User: How can a binder cover a patch rich in greasy, flexible methionines while also satisfying the charged residues and exposed strand edge beside it? That is the problem posed by the copper chaperone PCu(A)C from Henriciella.

The target sequence is: MRLAALFLAPALLAACQPASTASDGEPVLSYTDAFIMAPIAGRDITMGGIEITVEGGDVRLTGVSSDVATTVETHSMAMVDDRMQMRPVDGWDLKAGDTLKLDRGGDHLMFFGVDEALAAGDTANITFYFDVAGREEPLTLEAEAEVRAQGE

The starting minibinder is: QLIKLIDSLSKDGKTKYPAEFPSMDDMDELMDLIQVFMDEAKAAEEAGKLENFSATLNLDENGLLTVTFNDGTVKYFRKNKDGIYEEIKQ

Computed backbone of the complex, before any changes:
């Protein structure tokens, strides 16, 4: 038995550049405070929110889906001439270090075709889709949302 | 359906008919008003009247909610005993 086994694997790994190709500002997403309001009895529309933080790279939120709704929309709220304007938006650009806060009375999520059996204390999944420059497939964030009672 | 309405209002580029709400600190009340608007948008979709749909909502100090649509229609609402807005005749 001799030195022949030492020769192959280390030199090959030392010659490759895995770190240089993997470090190009890849975004990392995290979240807190994901929630969906339990729908009012007899209604299939409700709202929800989340706080998302991005690090390491820039992203654009372009879509949202949930296992408890047919469709989820992103809505903006703005004060215009002493009035609150609500409208759907295509999403938001987030730079590395940004936090997106979606909450009651601000920018938020609107859930449509919600299962009317959804109740306070349940949990649900919300999936967020992000475009990243140089990727063909969206980056996804899976969030576990708390279902909250109306008025909380 | 309702999402197609909202997308239509956004993607037109010329049709900017957001819902307008009074400035208020009570976020629960603001959400109640949003729910009224969304219910009316769904009714308009079912009636085939989604194009250029928008509304201005005003809540007076006596609890009367007035909804003025961009076609000039006006509807009035008050909270019932369960705290849910119901349409009333003025």
């Amino acid at each position: 038995m001799r030195l022949a086994a030492l020769f192959l694997a280390p030199a090959l790994l030392a010659a490759c550049q895995p770190a240089s190709t993997a470090s190009d500002g890849e975004p990392v997403l995290s979240y807190t405070d994901a929630f969906i309001m339990a729908p009012i009895a007899g209604r299939d529309i409700t709202m929800g929110g989340i706080e998302i933080t991005v690090e390491g790279g820039d992203v654009r939120l372009t879509g949202v889906s949930s296992d408890v709704a047919t469709t989820v929309e992103t809505h903006s709220m703005a004060m215009v001439d002493d009035r609150m304007q609500m409208r759907p938006v295509d999403g938001w650009d987030l730079k590395a270090g940004d936090t997106l806060k979606l909450d009651r009375g601000g920018d938020h999520l609107m859930f449509f075709g919600v299962d009317e059996a959804l109740a306070a204390g349940d949990t649900a999944n919300i999936t967020f889709y992000f475009d990243v420059a140089g990727r063909e497939e969206p980056l996804t964030l899976e969030a576990e949302a708390e279902v909250r009672a109306q008025g909380e | 359906q309702l999402i197609k309405l909202i997308d239509s209002l956004s993607k037109d580029g010329k049709t900017k008919y957001p819902a307008e709400f009074p400035s208020m600190d009570d976020m629960d009340e603001l959400m109640d008003l949003i729910q009224v608007f969304m219910d009316e948008a769904k009714a308009a979709e079912e009636a085939g009247k989604l194009e250029n749909f928008s509304a201005t909502l005003n809540l007076d100090e006596n609890g009367l909610l007035t909804v003025t649509f961009n076609d000039g229609t006006v509807k009035y609402f008050r909270k019932n005993k369960d705290g849910i807005y119901e349409e009333i005749k003025q």

Advisor: Every structure and binding effect discussed here is computed rather than measured. The binder's first strand pairs with target M84 and M86, while its helix lays hydrophobic side chains against target I45, M47, M86, M110 and F112. Binder D28, D39 and K42 form salt bridges with target R104, R43 and D44, respectively.

User: What happens with T15→P and E51→D? Neither binder loop residue has a steady partner on the target.

Advisor: Predicted affinity rises sharply, making this candidate the current lead. The pose shifts, P15 rests against target R87, and binder Y17 gains a hydrogen bond to target E73 and contact with P88. Proline may stiffen the loop usefully, though neither mutation is tested alone.

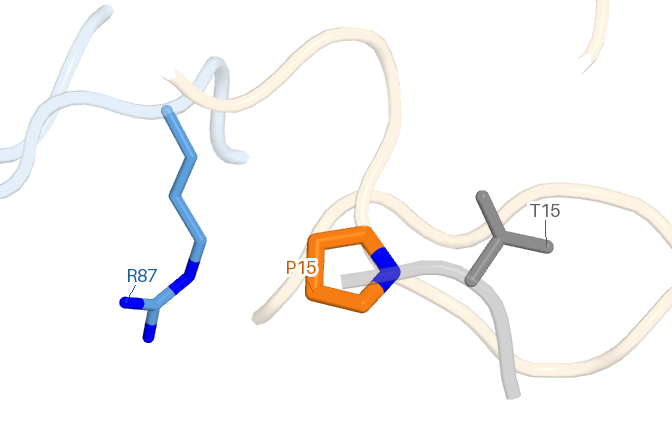
T15→P near target R87, with the old side chain gray, the new one orange and target residues blue. Each close-up shows one of several predicted models, with close polar atoms joined by dashes; the text follows the consensus of the predictions, so the two can differ.

User: Binder F21 pairs its backbone with target M84 and leans on M86. What about F21→Y?

Advisor: Computed binding goes down steeply. The binder sits differently, and Y21 has no lasting contact. The added hydroxyl may be poorly tolerated among methionines.

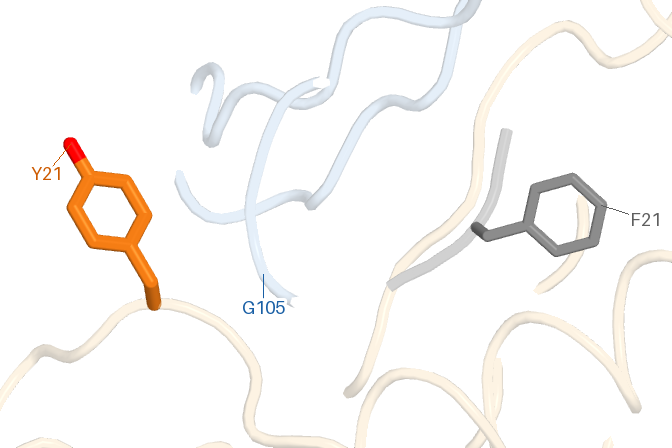
F21→Y in the new pose, with target G105.

User: And A19→G, where the binder's backbone hydrogen-bonds to target M86?

Advisor: It scores far below the current lead, and no reliable pose emerges. Glycine may loosen the strand in this particular sequence.

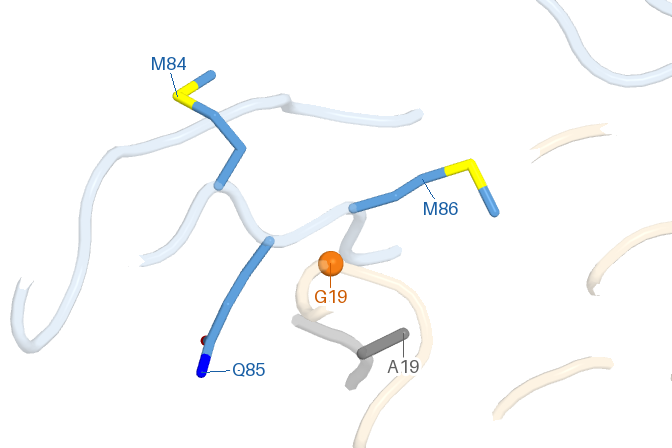
A19→G beside target M84, Q85 and M86.

User: Binder E20 forms a salt bridge with target R83 and a hydrogen bond with Q85. What does E20→R do?

Advisor: It is predicted to be very harmful, leaving the binder's placement uncertain. A positive charge plausibly suits this arginine-flanked target strand poorly.

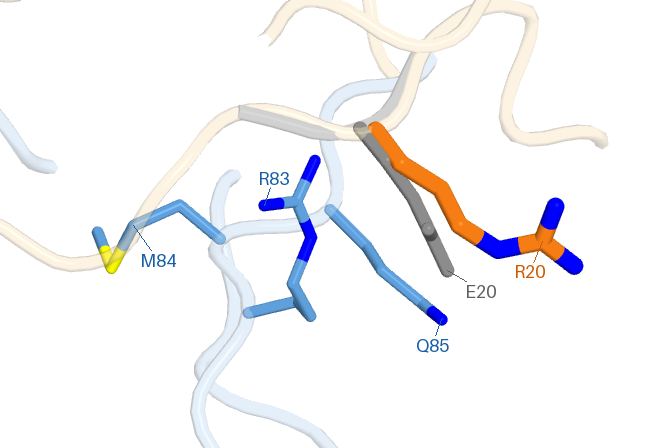
E20→R overlaid on the earlier pose, with target R83, M84 and Q85.

User: How about S8→R, in the binder loop touching target V89?

Advisor: Predicted affinity falls a long way. R8 makes a salt bridge with target E73, but binder D28 loses target G151 and binder M38 loses target I45. The new ion pair apparently cannot offset the disturbance elsewhere.

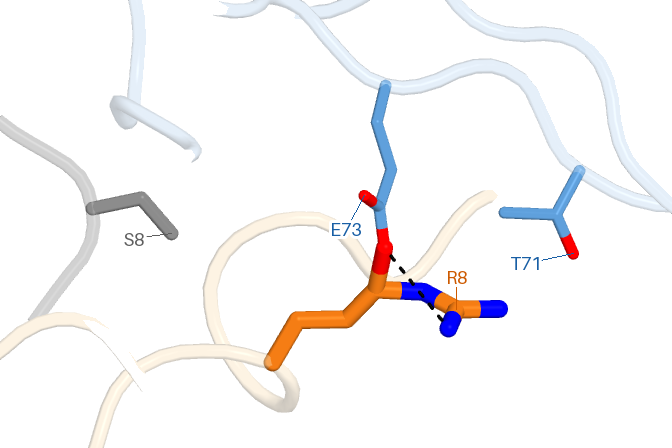
S8→R with target T71 and E73.

User: Binder P22 only grazes target R83 and M84. What follows from P22→A?

Advisor: The mutation is predicted to diminish binding greatly, with no dependable pose. Such light contacts do not explain that, but proline may hold the strand's end in shape.

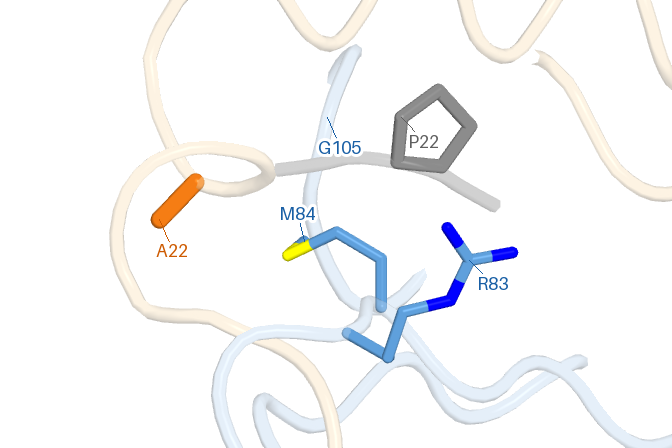
P22→A overlaid on the earlier pose, with target R83, M84 and G105.

User: Binder P18 brushes target M86 and R87. What about P18→Y?

Advisor: Computed binding goes up, and this becomes the current lead. Y18 lies against target R87, while binder Y17 adds a hydrogen bond to target H75. An aromatic ring offers arginine a broad surface, which may also settle the neighbouring loop.

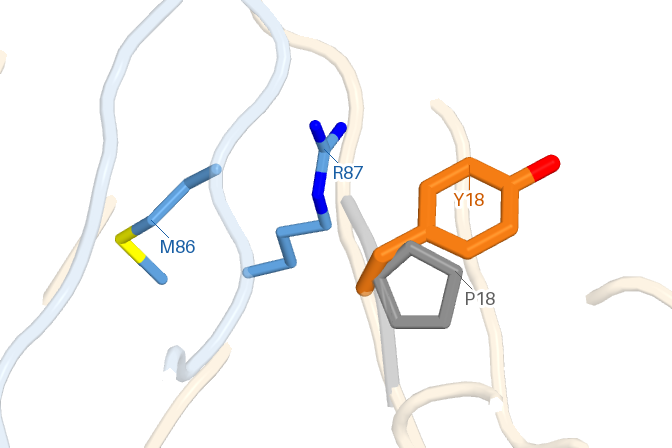
P18→Y beside target M86 and R87.

User: Binder Y17 now hydrogen-bonds to target E73 and H75 and rests on P88. How does Y17→N fare?

Advisor: It scores below the current lead. N17 merely skims target R87 and P88, although the shifted pose brings binder L30 onto target M84 and binder Q35 onto target I40. Asparagine is probably too short to reach tyrosine's partners.

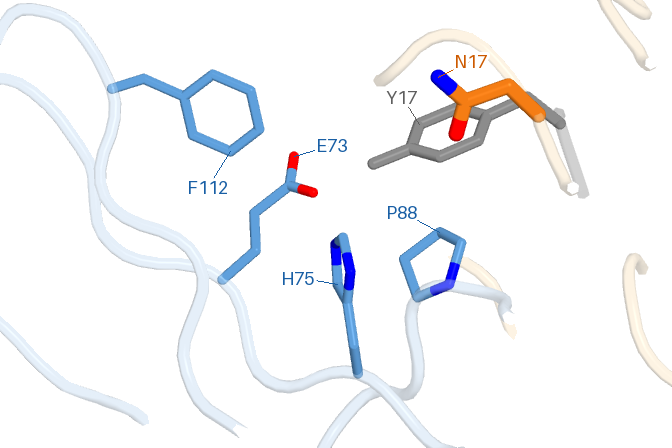
Y17→N with target E73, H75, P88 and F112.

User: What of P15→Q with P22→E? Binder P15 contacts target R87, and binder P22 lightly touches target R83 and M84.

Advisor: Together they are predicted to be very harmful. Both replacements make only glancing contact. Binder F21 gains packing against target M84, but binder L57 and N58 lose their hydrogen bonds to target R83. Lost rigidity could be responsible, at either position or both.

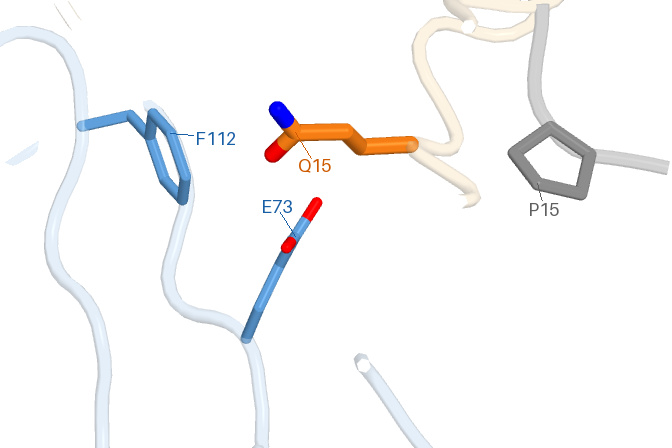
P15→Q with target E73 and F112.

User: In the binder helix, L30 grazes target M77 and G105, while F37 presses on target M86. What do L30→S and F37→M do?

Advisor: Predicted affinity falls sharply. The pose shifts, S30 just brushes target M86, M37 of the binder finds no steady partner, and binder D28 loses its salt bridge. The original hydrophobic pair may brace the helix, though their contributions cannot be separated.

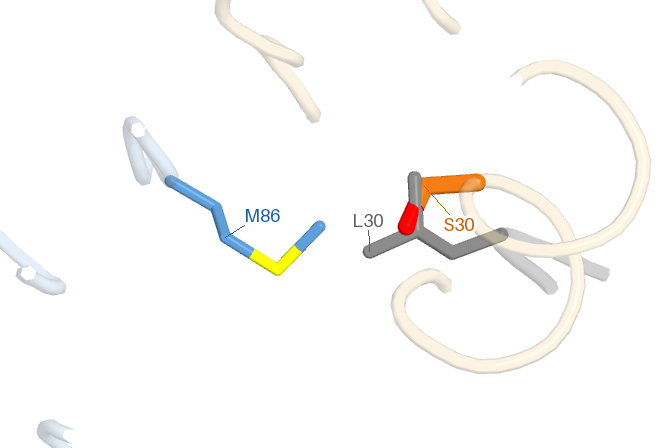
L30→S near target M86.

User: And Y17→F, removing the hydroxyl from the residue that bonds to target E73 and H75?

Advisor: Computed binding goes down. F17 loses those bonds and scarcely reaches target R87, while helix contacts rearrange. Taken with the asparagine result, this suggests the position needs both the ring's reach and its polar tip.

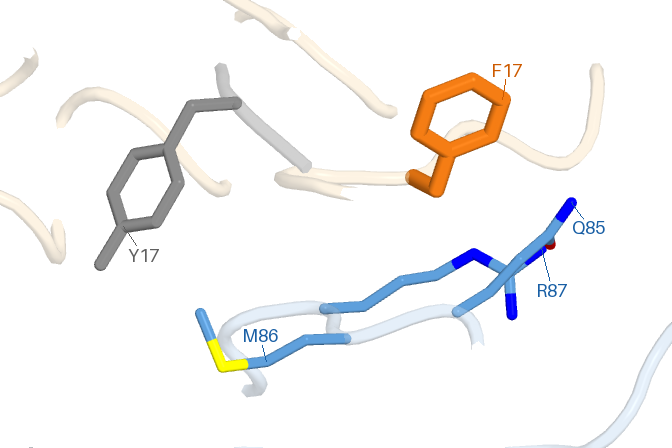
Y17→F with target Q85, M86 and R87.

User: What does A19→G do in the current lead, where binder A19 still pairs with target M86?

Advisor: Here it is predicted to boost binding, and it is carried forward. G19 keeps the backbone hydrogen bond, so the contacts do not explain the gain. Only P18→Y distinguishes this candidate from the earlier glycine one, suggesting that glycine's effect depends on its neighbour.

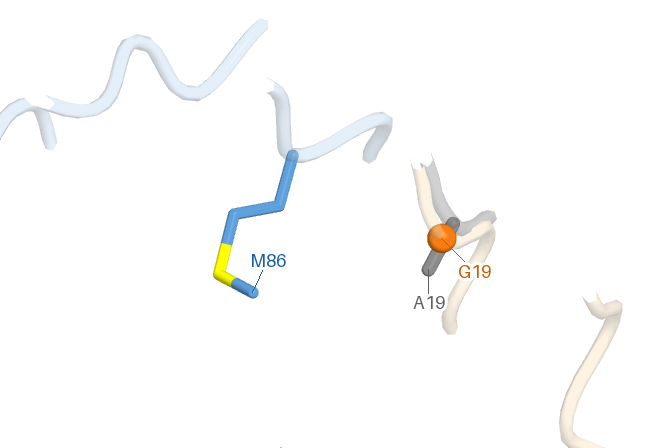
A19→G opposite target M86.

User: Binder L2 has no stable contact now, and binder D39 forms a salt bridge with target R43. What about L2→F plus D39→N?

Advisor: That candidate scores far below the current lead. N39 loses the salt bridge, F2's backbone bonds to target R83 in a shifted pose, and binder I6 and S8 lose contacts with target D90. The missing charge, the displaced loop or both could be responsible.

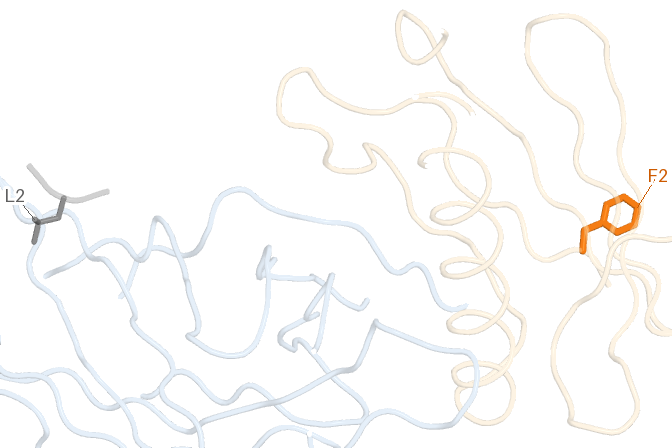
L2→F, with no target residue close enough to draw.

User: How do I3→V and I6→Q fare? Binder I3 lacks a steady partner, while I6 sits against target G63, T74 and D90.

Advisor: They are predicted to be harmless but bring no clear gain, so the current lead stays. V3 touches target G63 and Y129, while Q6 contacts target E73 and hydrogen-bonds to the V89 backbone. The new contacts seem to balance the old.

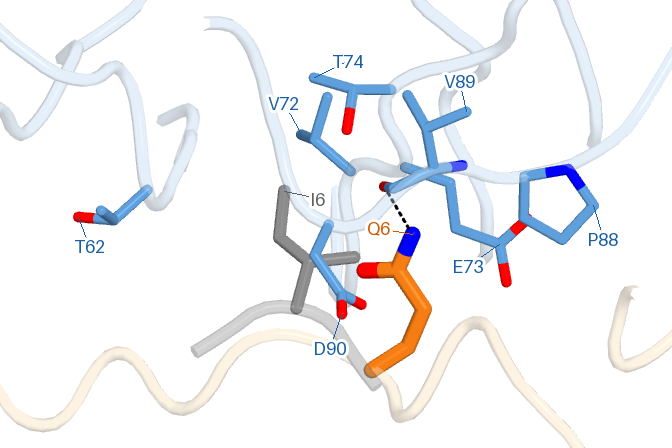
I6→Q among target residues including E73, T74, V89 and D90.

User: Binder E20 now only skims target R83, M84 and Q85. What does E20→R do here?

Advisor: Predicted affinity again falls steeply. The binder adopts another pose, with R20 near the like charge of target K101. Repulsion may matter even where the original residue makes little direct contact.

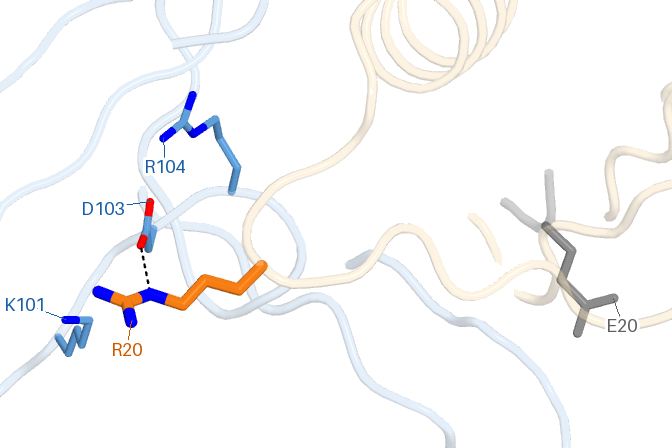
E20→R in the new pose, with target K101, D103 and R104.

User: And Q35→F, where the binder helix meets target I40 and R43?

Advisor: It is predicted to diminish binding. F35 contacts target R43, I45, T46 and M47, but in a different pose. Accommodating the ring may compromise the fit elsewhere.

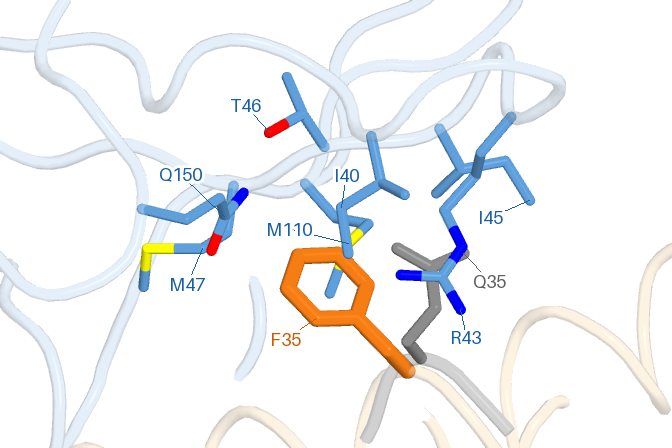
Q35→F among target residues including I40, R43, I45, T46 and M47.

User: Binder M38 nestles among target I45, H75, M86, M110 and F112, and binder L57 bonds through its backbone to target R83. What about M38→W with L57→W?

Advisor: Computed binding goes down sharply. In a shifted pose, W38 hydrogen-bonds to target D44 and touches I45, F112 and G113, while W57 has no steady contact. Rigid tryptophan may not fit where methionine can bend, although either mutation could cause the loss.

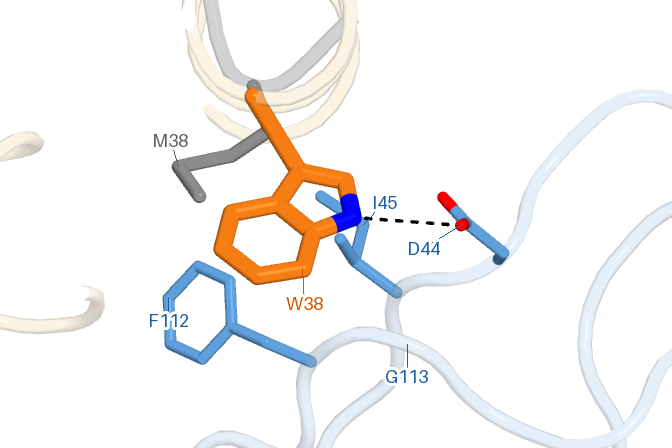
M38→W with target D44, I45, F112 and G113.

User: What about D28→F with L30→F? Binder D28 pairs with target R104 and touches G151, while binder L30 brushes target M77 and G105.

Advisor: The combination is predicted to be very harmful, and no trustworthy pose results. Losing the salt bridge and crowding the helix are both plausible causes.

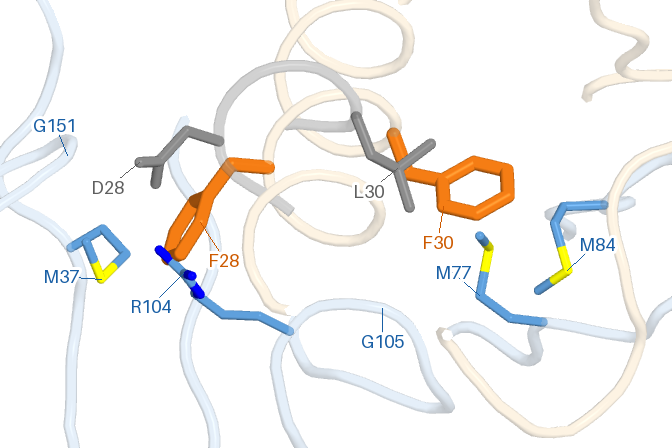
D28→F and L30→F overlaid on the earlier pose, with target residues including M77, R104, G105 and G151.

User: Which design comes out best overall?

Advisor: The one carrying T15→P, P18→Y, A19→G and E51→D. Its predicted affinity is far above the starting design's, and its interface is modelled with confidence.

Its sequence is: QLIKLIDSLSKDGKPKYYGEFPSMDDMDELMDLIQVFMDEAKAAEEAGKLDNFSATLNLDENGLLTVTFNDGTVKYFRKNKDGIYEEIKQ

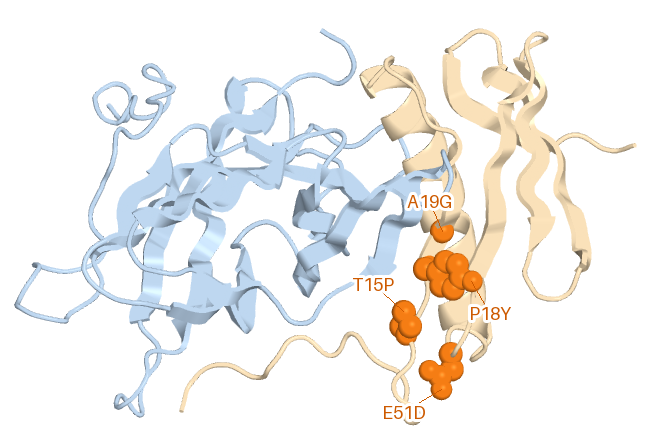
The final complex, with the target pale blue, the binder pale orange and side chains that differ from the start as orange spheres.

User: So what does this target want from a binder?

Advisor: The predictions favor a strand that pairs with target M86 and M84 through binder positions 19 and 21, with phenylalanine at 21 and proline at 22. Glycine at 19 is favored alongside Y18, but not P18. Binder P15 and Y18 supply rings against target R87, and binder Y17 extends a hydroxyl toward target E73 and H75.

On the helix, they favor hydrophobic M31, I34, F37 and M38 over the target's methionine-rich patch, with glutamine at 35. Around that patch, binder D28, D39 and K42 complement target R104, R43 and D44. Binder S8 adds hydrogen bonds to target D90, as binder L57 and N58 do to target R83, while binder positions 3 and 6 tolerate some change.

The predictions argue against arginine at 8 or 20, tyrosine at 21 and phenylalanine at 35. Less certainly, because the mutations come in pairs, they also discourage removing the helix's salt bridges or resizing its hydrophobic residues. A new contact appears worthwhile only if the rest of the interface still fits.